# A minibinder against a phage integrase SAM-like domain

The target was a phage integrase SAM-like domain-containing protein from Gammaproteobacteria, possibly just one domain of it.

Target sequence: MTPLQLTEEYLFAHDLREASQKTYRAATRALMKHFGSTVTVQEITHRSVLEWRRKVLEQGLSKRSWNTYSSHLRTVWGYATEYELLTHSQINPFKKTGVTPPKRPSKTV

The site combined helical surfaces, including target Ala19, Thr23, Arg64, Thr68, Tyr69 and Arg74, with loops bearing Arg17, Ser62 and Lys96. The binder was a 91-residue helical miniprotein.

Starting binder: PDEDELDELDEDFDPEVRKFLKELHRMAERFDEFADEVIEQNPDLDEDEMEDVAEEVEDEMMLAASKKDADIDEVLEKNRKKLLKRIEELQ

Predicted starting complex, target first:
């Protein structure tokens, strides 16, 4: 199962707005650009995700955008584990992969 | 904050998707700031456990905001309360 196949299964099972579906697919395509179009969901490890994070942040992806990718993909992998779309107990490779973005002064909560 | 949040994720998106993504980023930033404050205010609790809870709640928040007709401000407020409740349960 490829990451895009998994993401499409997730999106089929959930009633998300069109804009959100597009952001899930974009995060998945960015992942497949890094790992290759034939990568399987089982081949992706926590260490390899951290290496991907380092590479994309060095190339100029914002920390907020990385956190959005990582959250979307963490949700997709969690879905796969819950519904047994992954073989055996695979640890979610996106756990604890976020980064703290620099805060802007004068922001109001 | 508006123009600095545009990146390669946004370059091929239509204006509606870019607008949604900016709203999502603002919501997530506000949630992260709140979560940091809650963790700081609970020094006797295990920081790793609190960070795990915050990550889970943030993911639930991101999903809730992704649904049709979701109100971003309402989603944020509900998940701030959810975070507080789950942190209390760690005690």
């Amino acid at each position: 199962m490829t990451p895009l196949q998994l993401t499409e299964e997730y999106l089929f099972a959930h009633d998300l707005r069109e804009a959100s579906q597009k952001t899930y697919r974009a995060a998945t395509r960015a992942l497949m650009k890094h790992f290759g179009s034939t990568v399987t969901v089982q081949e992706i490890t926590h260490r390899s995700v951290l290496e991907w994070r380092r590479k994309v942040l060095e190339q100029g992806l914002s920390k907020r955008s990385w956190n959005t990718y990582s959250s979307h993909l963490r949700t997709v992998w969690g879905y796969a584990t819950e519904y047994e779309l992954l073989t055996h107990s695979q640890i979610n490779p996106f756990k604890k992969t976020g980064v703290t973005p620099p805060k802007r002064p004068s922001k109001t909560v | 904050p508006d123009e600095d949040e545009l990146d390669e994720l946004d370059e091929d998106f239509d204006p509606e998707v870019r607008k949604f993504l900016k709203e999502l980023h603002r919501m997530a930033e506000r949630f992260d700031e709140f979560a940091d404050e809650v963790i700081e205010q609970n020094p006797d609790l295990d920081e790793d456990e609190m960070e795990d809870v915050a990550e889970e709640v943030e993911d639930e928040m991101m999903l809730a905001a992704s649904k049709k007709d979701a109100d971003i401000d309402e989603v944020l407020e509900k998940n701030r309360k959810k975070l507080l409740k789950r942190i209390e349960e760690l005690q």

All structures and outcomes here were computed, and none was measured. Every mutation was made in the binder, on the current lead (initially the starting design), and target residues are marked as such.

## Asparagine in place of Asp7, alanine in place of Phe13, glutamate in place of Lys67

Predicted binding was impaired by these mutations. In the N-terminal loop, Asn7 lost the hydrogen bond to target Ser62, and Ala13 gave up the ring's packing against target Lys22, Thr23 and Ala26. Glu67 still bonded to target Arg17 through its backbone, so the loop losses seemed the likelier cause.

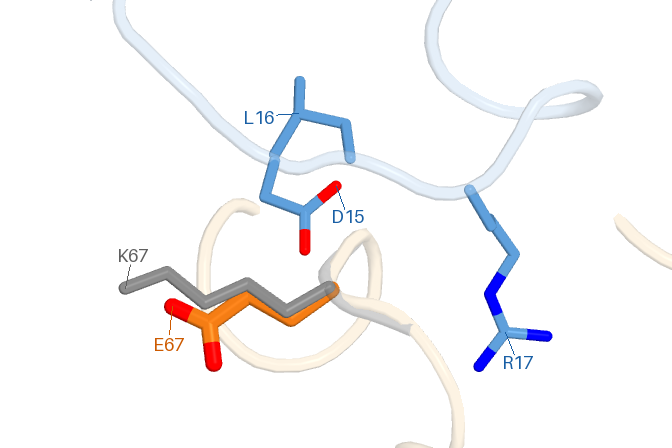
Glutamate in place of Lys67 beside target Asp15, Leu16 and Arg17, with the old side chain gray, the new one orange and target residues blue. Throughout, dashed lines are the polar contacts of just the one model drawn; a bond that most other predictions lack is treated as absent in the text.

## Tryptophan in place of Phe20, isoleucine in place of Arg30, proline in place of Asp59

Built from the current lead, this mutant was the weaker predicted binder. Trp20 extended its packing to target Thr23, and position 30 stayed off the interface. Pro59 forfeited a hydrogen bond to target Ser71 and a salt bridge to target Arg74, and may also have strained helix 2, since proline lacks a backbone NH.

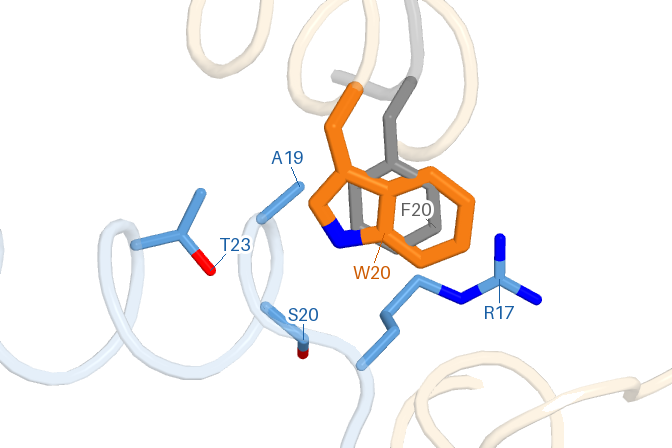
Tryptophan in place of Phe20, with target Arg17, Ala19, Ser20 and Thr23.

## Isoleucine in place of Phe13, tyrosine in place of Glu29, leucine in place of Glu33, threonine in place of Glu55

These mutations left the binder's modelled hold looser. Glu55 in helix 2 had paired with target Arg74 and bonded to the backbone of target Lys96; short, neutral threonine did neither. Ile13 only grazed the target, as did Tyr29, while Leu33 lost target Lys103 and the binder shifted.

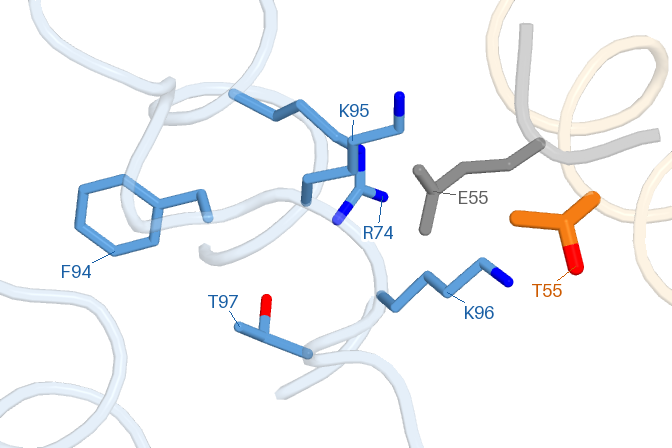
Threonine in place of Glu55, near target Arg74, Lys95 and Lys96.

## Phenylalanine in place of Leu24, methionine in place of Leu63, glutamate in place of Ser66

This mutant was predicted to bind less strongly. Phe24 gained packing on target Thr68 and His72, and Met63 on target Thr75. Glu66 kept its backbone bond to target Arg17 but traded a hydrogen bond with target Ser20 for one with target Tyr24. These mostly added contacts did not explain the decline.

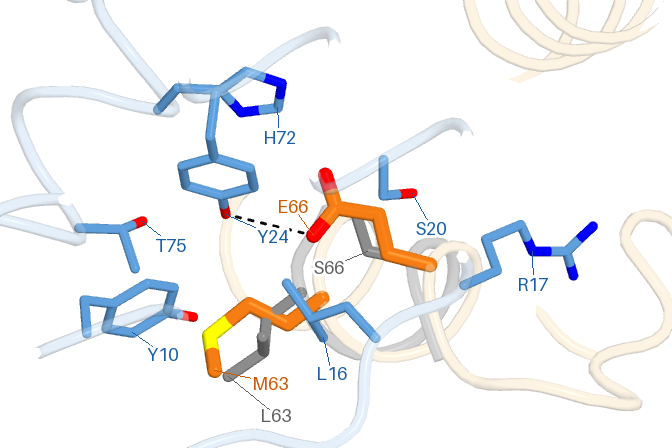
Glutamate in place of Ser66 and methionine in place of Leu63, with target Arg17, Ser20, Tyr24 and Thr75.

## Glutamate in place of Asp4, glutamate in place of Leu21, arginine in place of Glu33, phenylalanine in place of Leu63

The modelled complex was less tight than the current lead's. Phe63 reached target Tyr10, His14 and Leu16, and Glu21 lay against target Thr23. However, Glu4 lost the salt bridge to target Arg104, Arg33 left the like-charged target Lys103, and binder Leu9 slipped off target Tyr69. The losses apparently outweighed the gains.

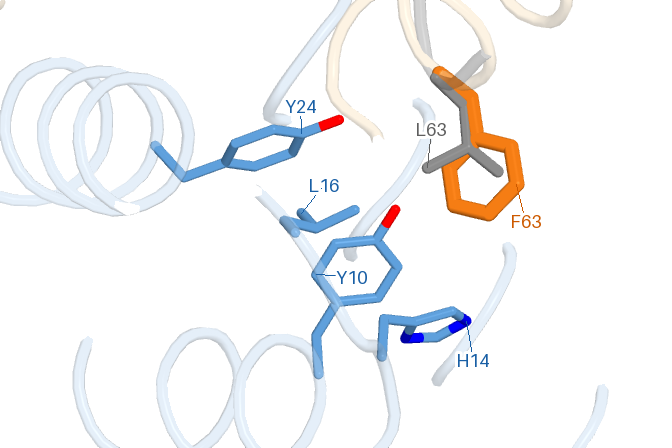
Phenylalanine in place of Leu63, with target Tyr10, His14, Leu16 and Tyr24.

## Aspartate in place of His25, Glu47, Glu56 and Lys68

Computed binding suffered under these mutations. Asp68 replaced a salt bridge to target Asp15 with probable charge repulsion. Asp25 in helix 1 paired with target Arg64, but its bond to target Thr68 vanished, as did binder Asp32's bridge to that arginine. Positions 47 and 56 remained peripheral.

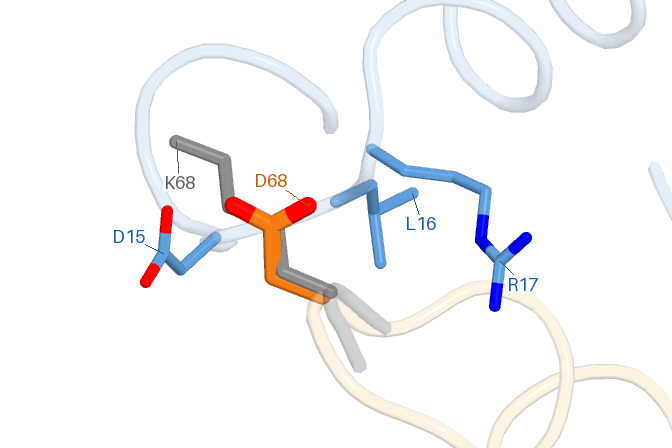
Aspartate in place of Lys68, with target Asp15, Leu16 and Arg17.

## Lysine in place of Leu9, phenylalanine in place of Leu21, glutamine in place of Met62

Against the current lead, this mutant was by far the weaker predicted binder. Lys9 lost the packing on target Tyr69, Gln62 lost that on target Thr68, and the binder moved. Phe21 did meet target Thr23, but making two hydrophobic contact residues polar probably cost more.

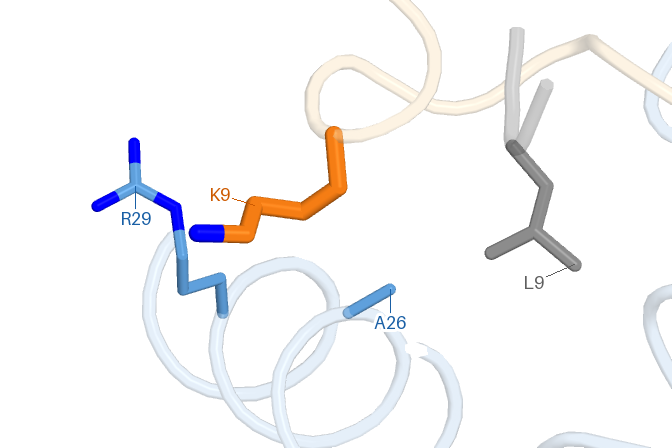
Lysine in place of Leu9 near target Ala26 and Arg29, with the old binder laid onto the new pose.

## Aspartate in place of Glu8, methionine in place of Leu9, phenylalanine in place of Leu21, tyrosine in place of Glu29

These mutations loosened the predicted hold. Met9 stayed on target Tyr69, while Asp8 gained target Leu61, Phe21 gained target Thr23, Thr68 and Tyr69, and Tyr29 settled against target Arg64. Only binder Ala28's packing on that arginine disappeared, so the contacts offered little explanation.

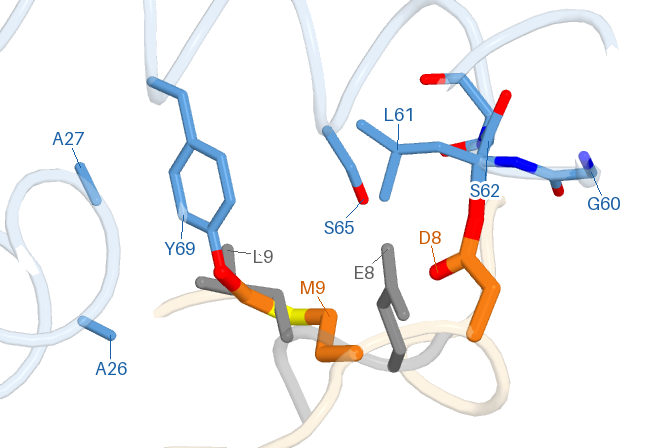
Methionine in place of Leu9 and aspartate in place of Glu8, with target Leu61, Ser65 and Tyr69.

## Phenylalanine in place of Leu9, tyrosine in place of His25, aspartate in place of Glu29

This mutant was expected to bind more strongly and became the current lead. Where leucine had packed only on target Tyr69, Phe9 also reached a largely hydrophobic cluster of target Ala30, Trp52, Val56, Leu61 and Trp66. Tyr25 lay against target Arg64 and Thr68 and hydrogen-bonded to target Ser65. Asp29 turned a glancing contact with target Arg64 into a salt bridge. Any of the three could have contributed.

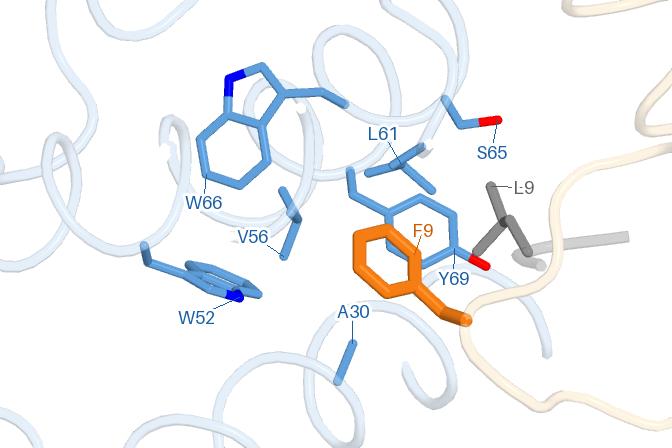
Phenylalanine in place of Leu9, among target Ala30, Trp52, Val56, Leu61, Trp66 and Tyr69.

## Serine in place of Phe13, serine in place of Asp29, glycine in place of Leu63

The predicted complex was much less tight than the current lead's. Ser13 lost target Ala26, and Ser29 reduced the salt bridge with target Arg64 to a hydrogen bond. Gly63 made no contact and may have destabilized helix 2. Binder Phe9 also withdrew from target Ala30 and Trp52.

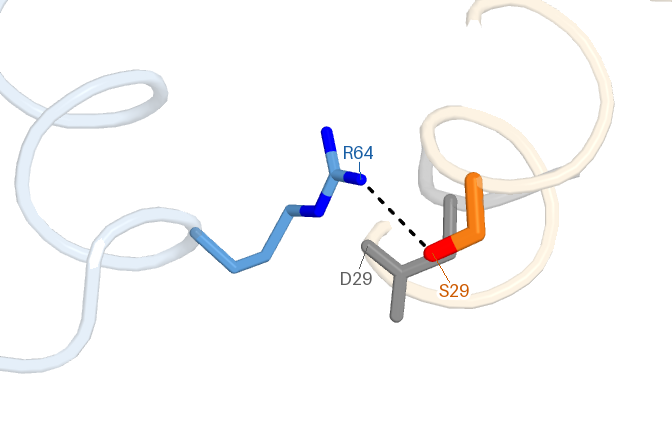
Serine in place of Asp29, beside target Arg64.

## Lysine in place of Glu11, threonine in place of Val17, aspartate in place of Ala28, arginine in place of Glu37

Modelled binding was impaired by these mutations. Charge reversal at loop position 11 removed a salt bridge to target Arg29. In helix 1, Thr17 kept target Ala19 but lost target Lys22, and Asp28 lost alanine's contacts with target Arg64. Position 37 touched nothing, which pointed to the other three.

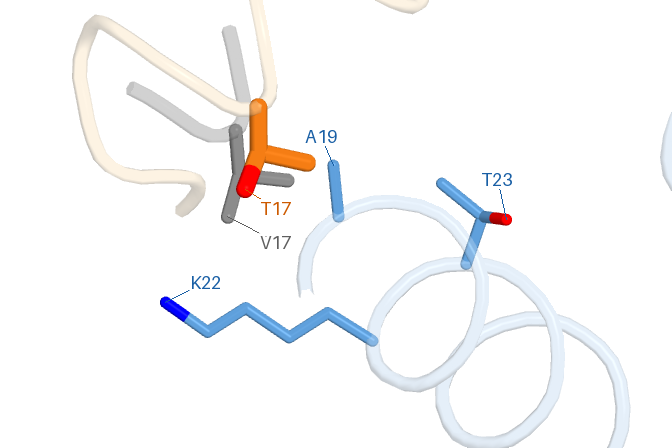
Threonine in place of Val17, with target Ala19, Lys22 and Thr23.

## Serine in place of Pro1, proline in place of Glu8, arginine in place of Ala28, alanine in place of Val75

Built from the current lead, this mutant was the stronger predicted binder and replaced it. Ala28 had touched only target Arg64; the long Arg28 side chain bonded to that residue's backbone and to target Thr68, and packed on target Asn67. Binder Phe9 moved from target Ala30, Trp52 and Leu61 toward target Thr23, Ser65 and Thr68. The other three mutated residues made no lasting contact, leaving Arg28 a plausible but unisolated cause.

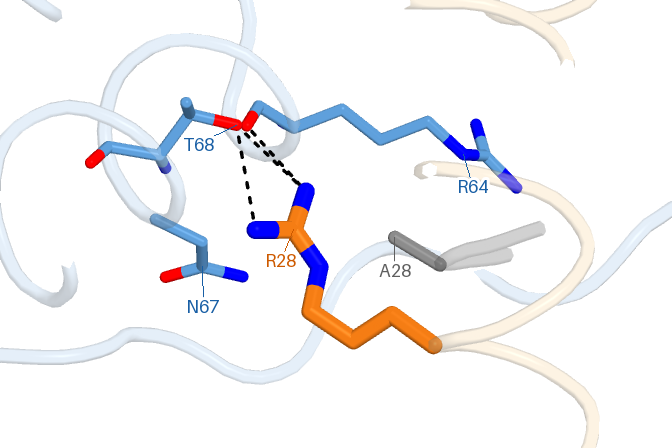
Arginine in place of Ala28, with target Arg64, Asn67 and Thr68.

## Glutamine in place of Glu3, glutamate in place of Asp7, glutamine in place of Glu11, alanine in place of Asp59

These mutations left the computed hold far looser. Asp7 had formed a hydrogen-bond network with target Ser62 and Ser65, which glutamate, despite its matching charge, failed to reproduce. Gln3 lost a salt bridge to target Arg104, and Ala59 lost the bonds to target Ser71 and Arg74. Position 11 had already left the interface.

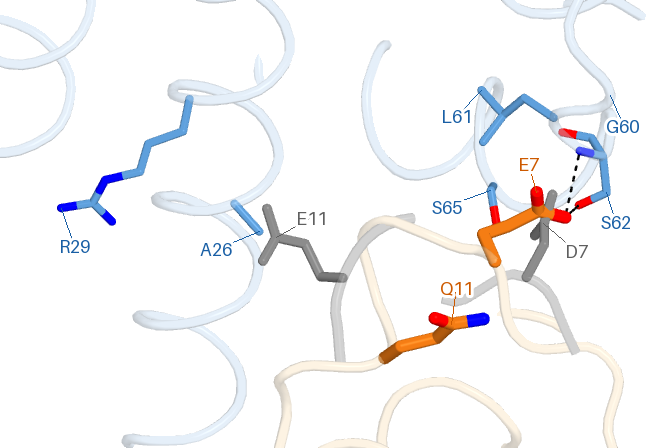
Glutamate in place of Asp7 and glutamine in place of Glu11, with target Arg29, Leu61, Ser62 and Ser65.

## Histidine in place of Leu21, aspartate in place of Tyr25, glutamine in place of Ser66

This mutant was predicted to bind much less strongly. His21 and Gln66 kept most of their predecessors' contacts. Asp25, however, gave up tyrosine's packing on target Arg64 and its bond to target Ser65, perhaps the main damage. The binder shifted, and its Asp7 and Arg28 each lost a bond to the target backbone.

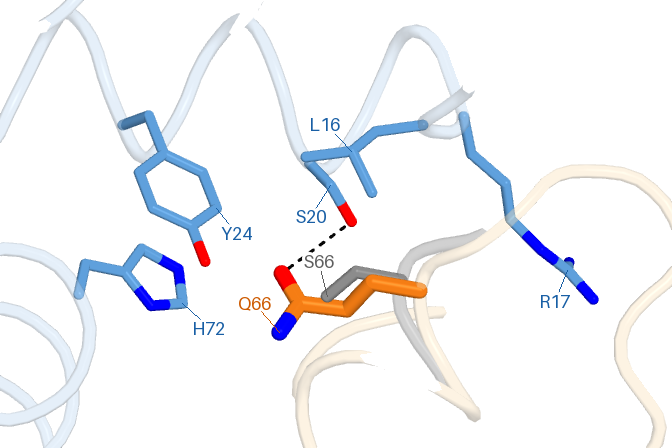
Glutamine in place of Ser66, with target Arg17, Ser20 and Tyr24.

## Tryptophan in place of Phe20, lysine in place of Arg28, glutamate in place of Asp29, tyrosine in place of Ala70

The modelled complex was far less tight than the current lead's. Lys28 still packed on target Asn67 but, with fewer donor groups than arginine, lost both hydrogen bonds. Tyr70 lost the backbone bond to target Arg17, and binder Asp7 let go of target Ser62. Trp20 stayed on its patch, and Glu29 retained the salt bridge to target Arg64.

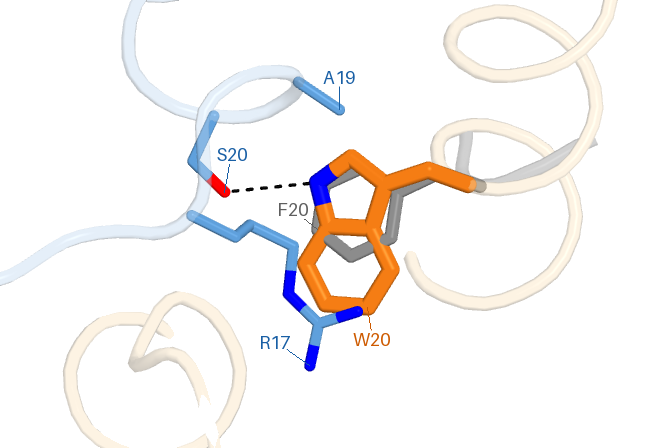
Tryptophan in place of Phe20, with target Arg17, Ala19 and Ser20.

## Histidine in place of Asp2, arginine in place of Leu21, phenylalanine in place of Asp29, valine in place of Glu56

Predicted binding was severely impaired. Phe29 packed on target Arg64 and Arg104 but could not form a salt bridge, and Arg21 lost target Thr23. His2 and Val56 made no contact. The binder shifted and its Phe9 left target Ser65 and Tyr69, suggesting that the disruption spread to the loop.

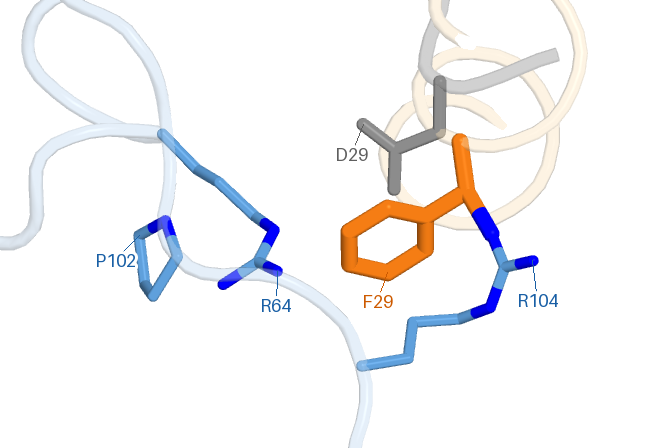
Phenylalanine in place of Asp29, with target Arg64, Pro102 and Arg104.

## Alanine in place of Glu3, proline in place of Asp7, leucine in place of Phe9, valine in place of Asp29

This mutant of the current lead was much the weaker predicted binder. Ala3 and Val29 lost salt bridges to target Arg104 and Arg64, respectively. Pro7 exchanged its hydrogen bonds for packing on target Tyr69, which Leu9 now only brushed. With several likely anchors removed, the binder changed position.

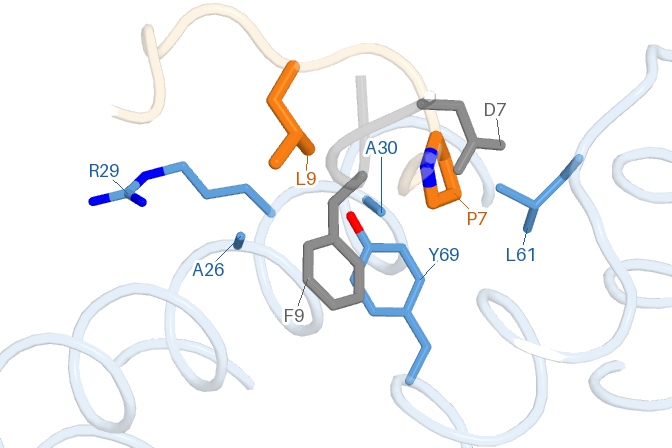
Leucine in place of Phe9 and proline in place of Asp7 near target Leu61 and Tyr69, with the old binder laid onto the new pose.

## Asparagine in place of Leu6, glutamine in place of Asp12, tyrosine in place of Phe31, phenylalanine in place of Asp32

These mutations tightened the predicted hold and were kept. Asp32 in helix 1 no longer had a target partner, whereas Phe32 packed on target Pro101, a good match for an aromatic ring. Asn6 and Tyr31 made no contact, and Gln12 only skimmed target Ala26. Binder Glu58 also gained a salt bridge to target Arg74, so the credit could not be assigned to one change.

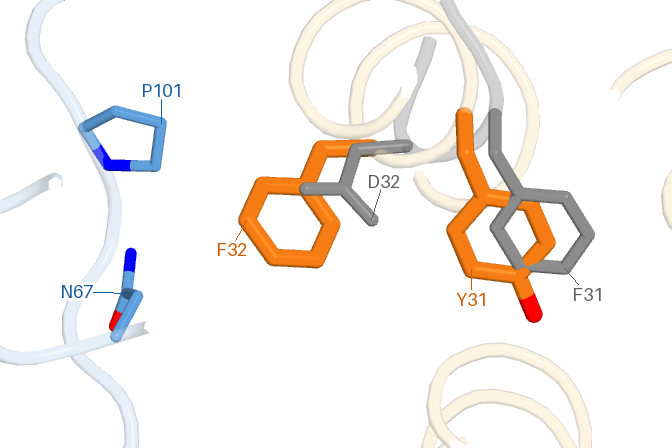
Phenylalanine in place of Asp32 and tyrosine in place of Phe31, with target Asn67 and Pro101.

## The final design and the target's preferences

That last mutant was the best overall, with a confidently modelled interface and far better predicted binding than the starting design.

Final binder: SDEDENDPFDEQFDPEVRKFLKELYRMRDRYFEFADEVIEQNPDLDEDEMEDVAEEVEDEMMLAASKKDADIDEALEKNRKKLLKRIEELQ

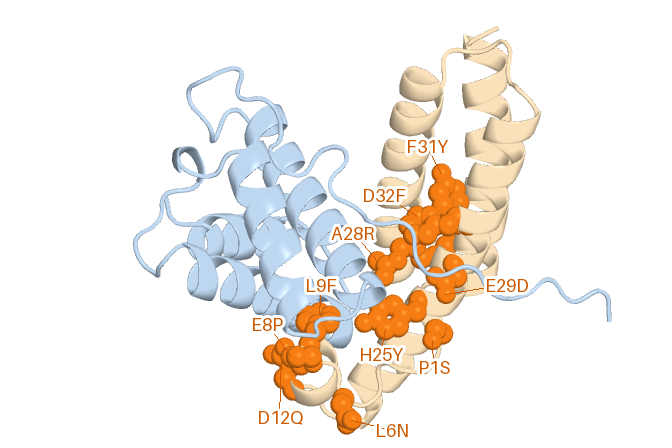
The final complex, with the target pale blue, the binder pale orange and side chains that differ from the start as orange spheres.

Mutations always came in groups, so preferences at single positions were inferences. In the binder's N-terminal loop, the predictions favored a short acid at 7 for target Ser62 and Ser65, and phenylalanines at 9 and 13 against target Thr23 and Ala26, with Phe9 also on target Tyr69.

In helix 1, they favored hydrophobic Val17, Phe20 and Leu21 along target Ala19 to Thr23. Around target Arg64, the preferred set was Tyr25 for packing, Arg28 for hydrogen bonds and Asp29 for charge pairing, with aromatic Phe32 on target Pro101. In helix 2, acids at 52, 55, 58 and 59 complemented target Lys96 and Arg74. The binder backbone from 65 to 70 held target Arg17, with Lys68 beside target Asp15.

The predictions argued against removing the acids at 7, 29, 55 and 59, shrinking the rings at 9, 13 and 25, or placing an acid at 68. Extra bulk at 20, 21, 63 or 66 appeared only in mutants with weaker predicted binding, even when it added contacts.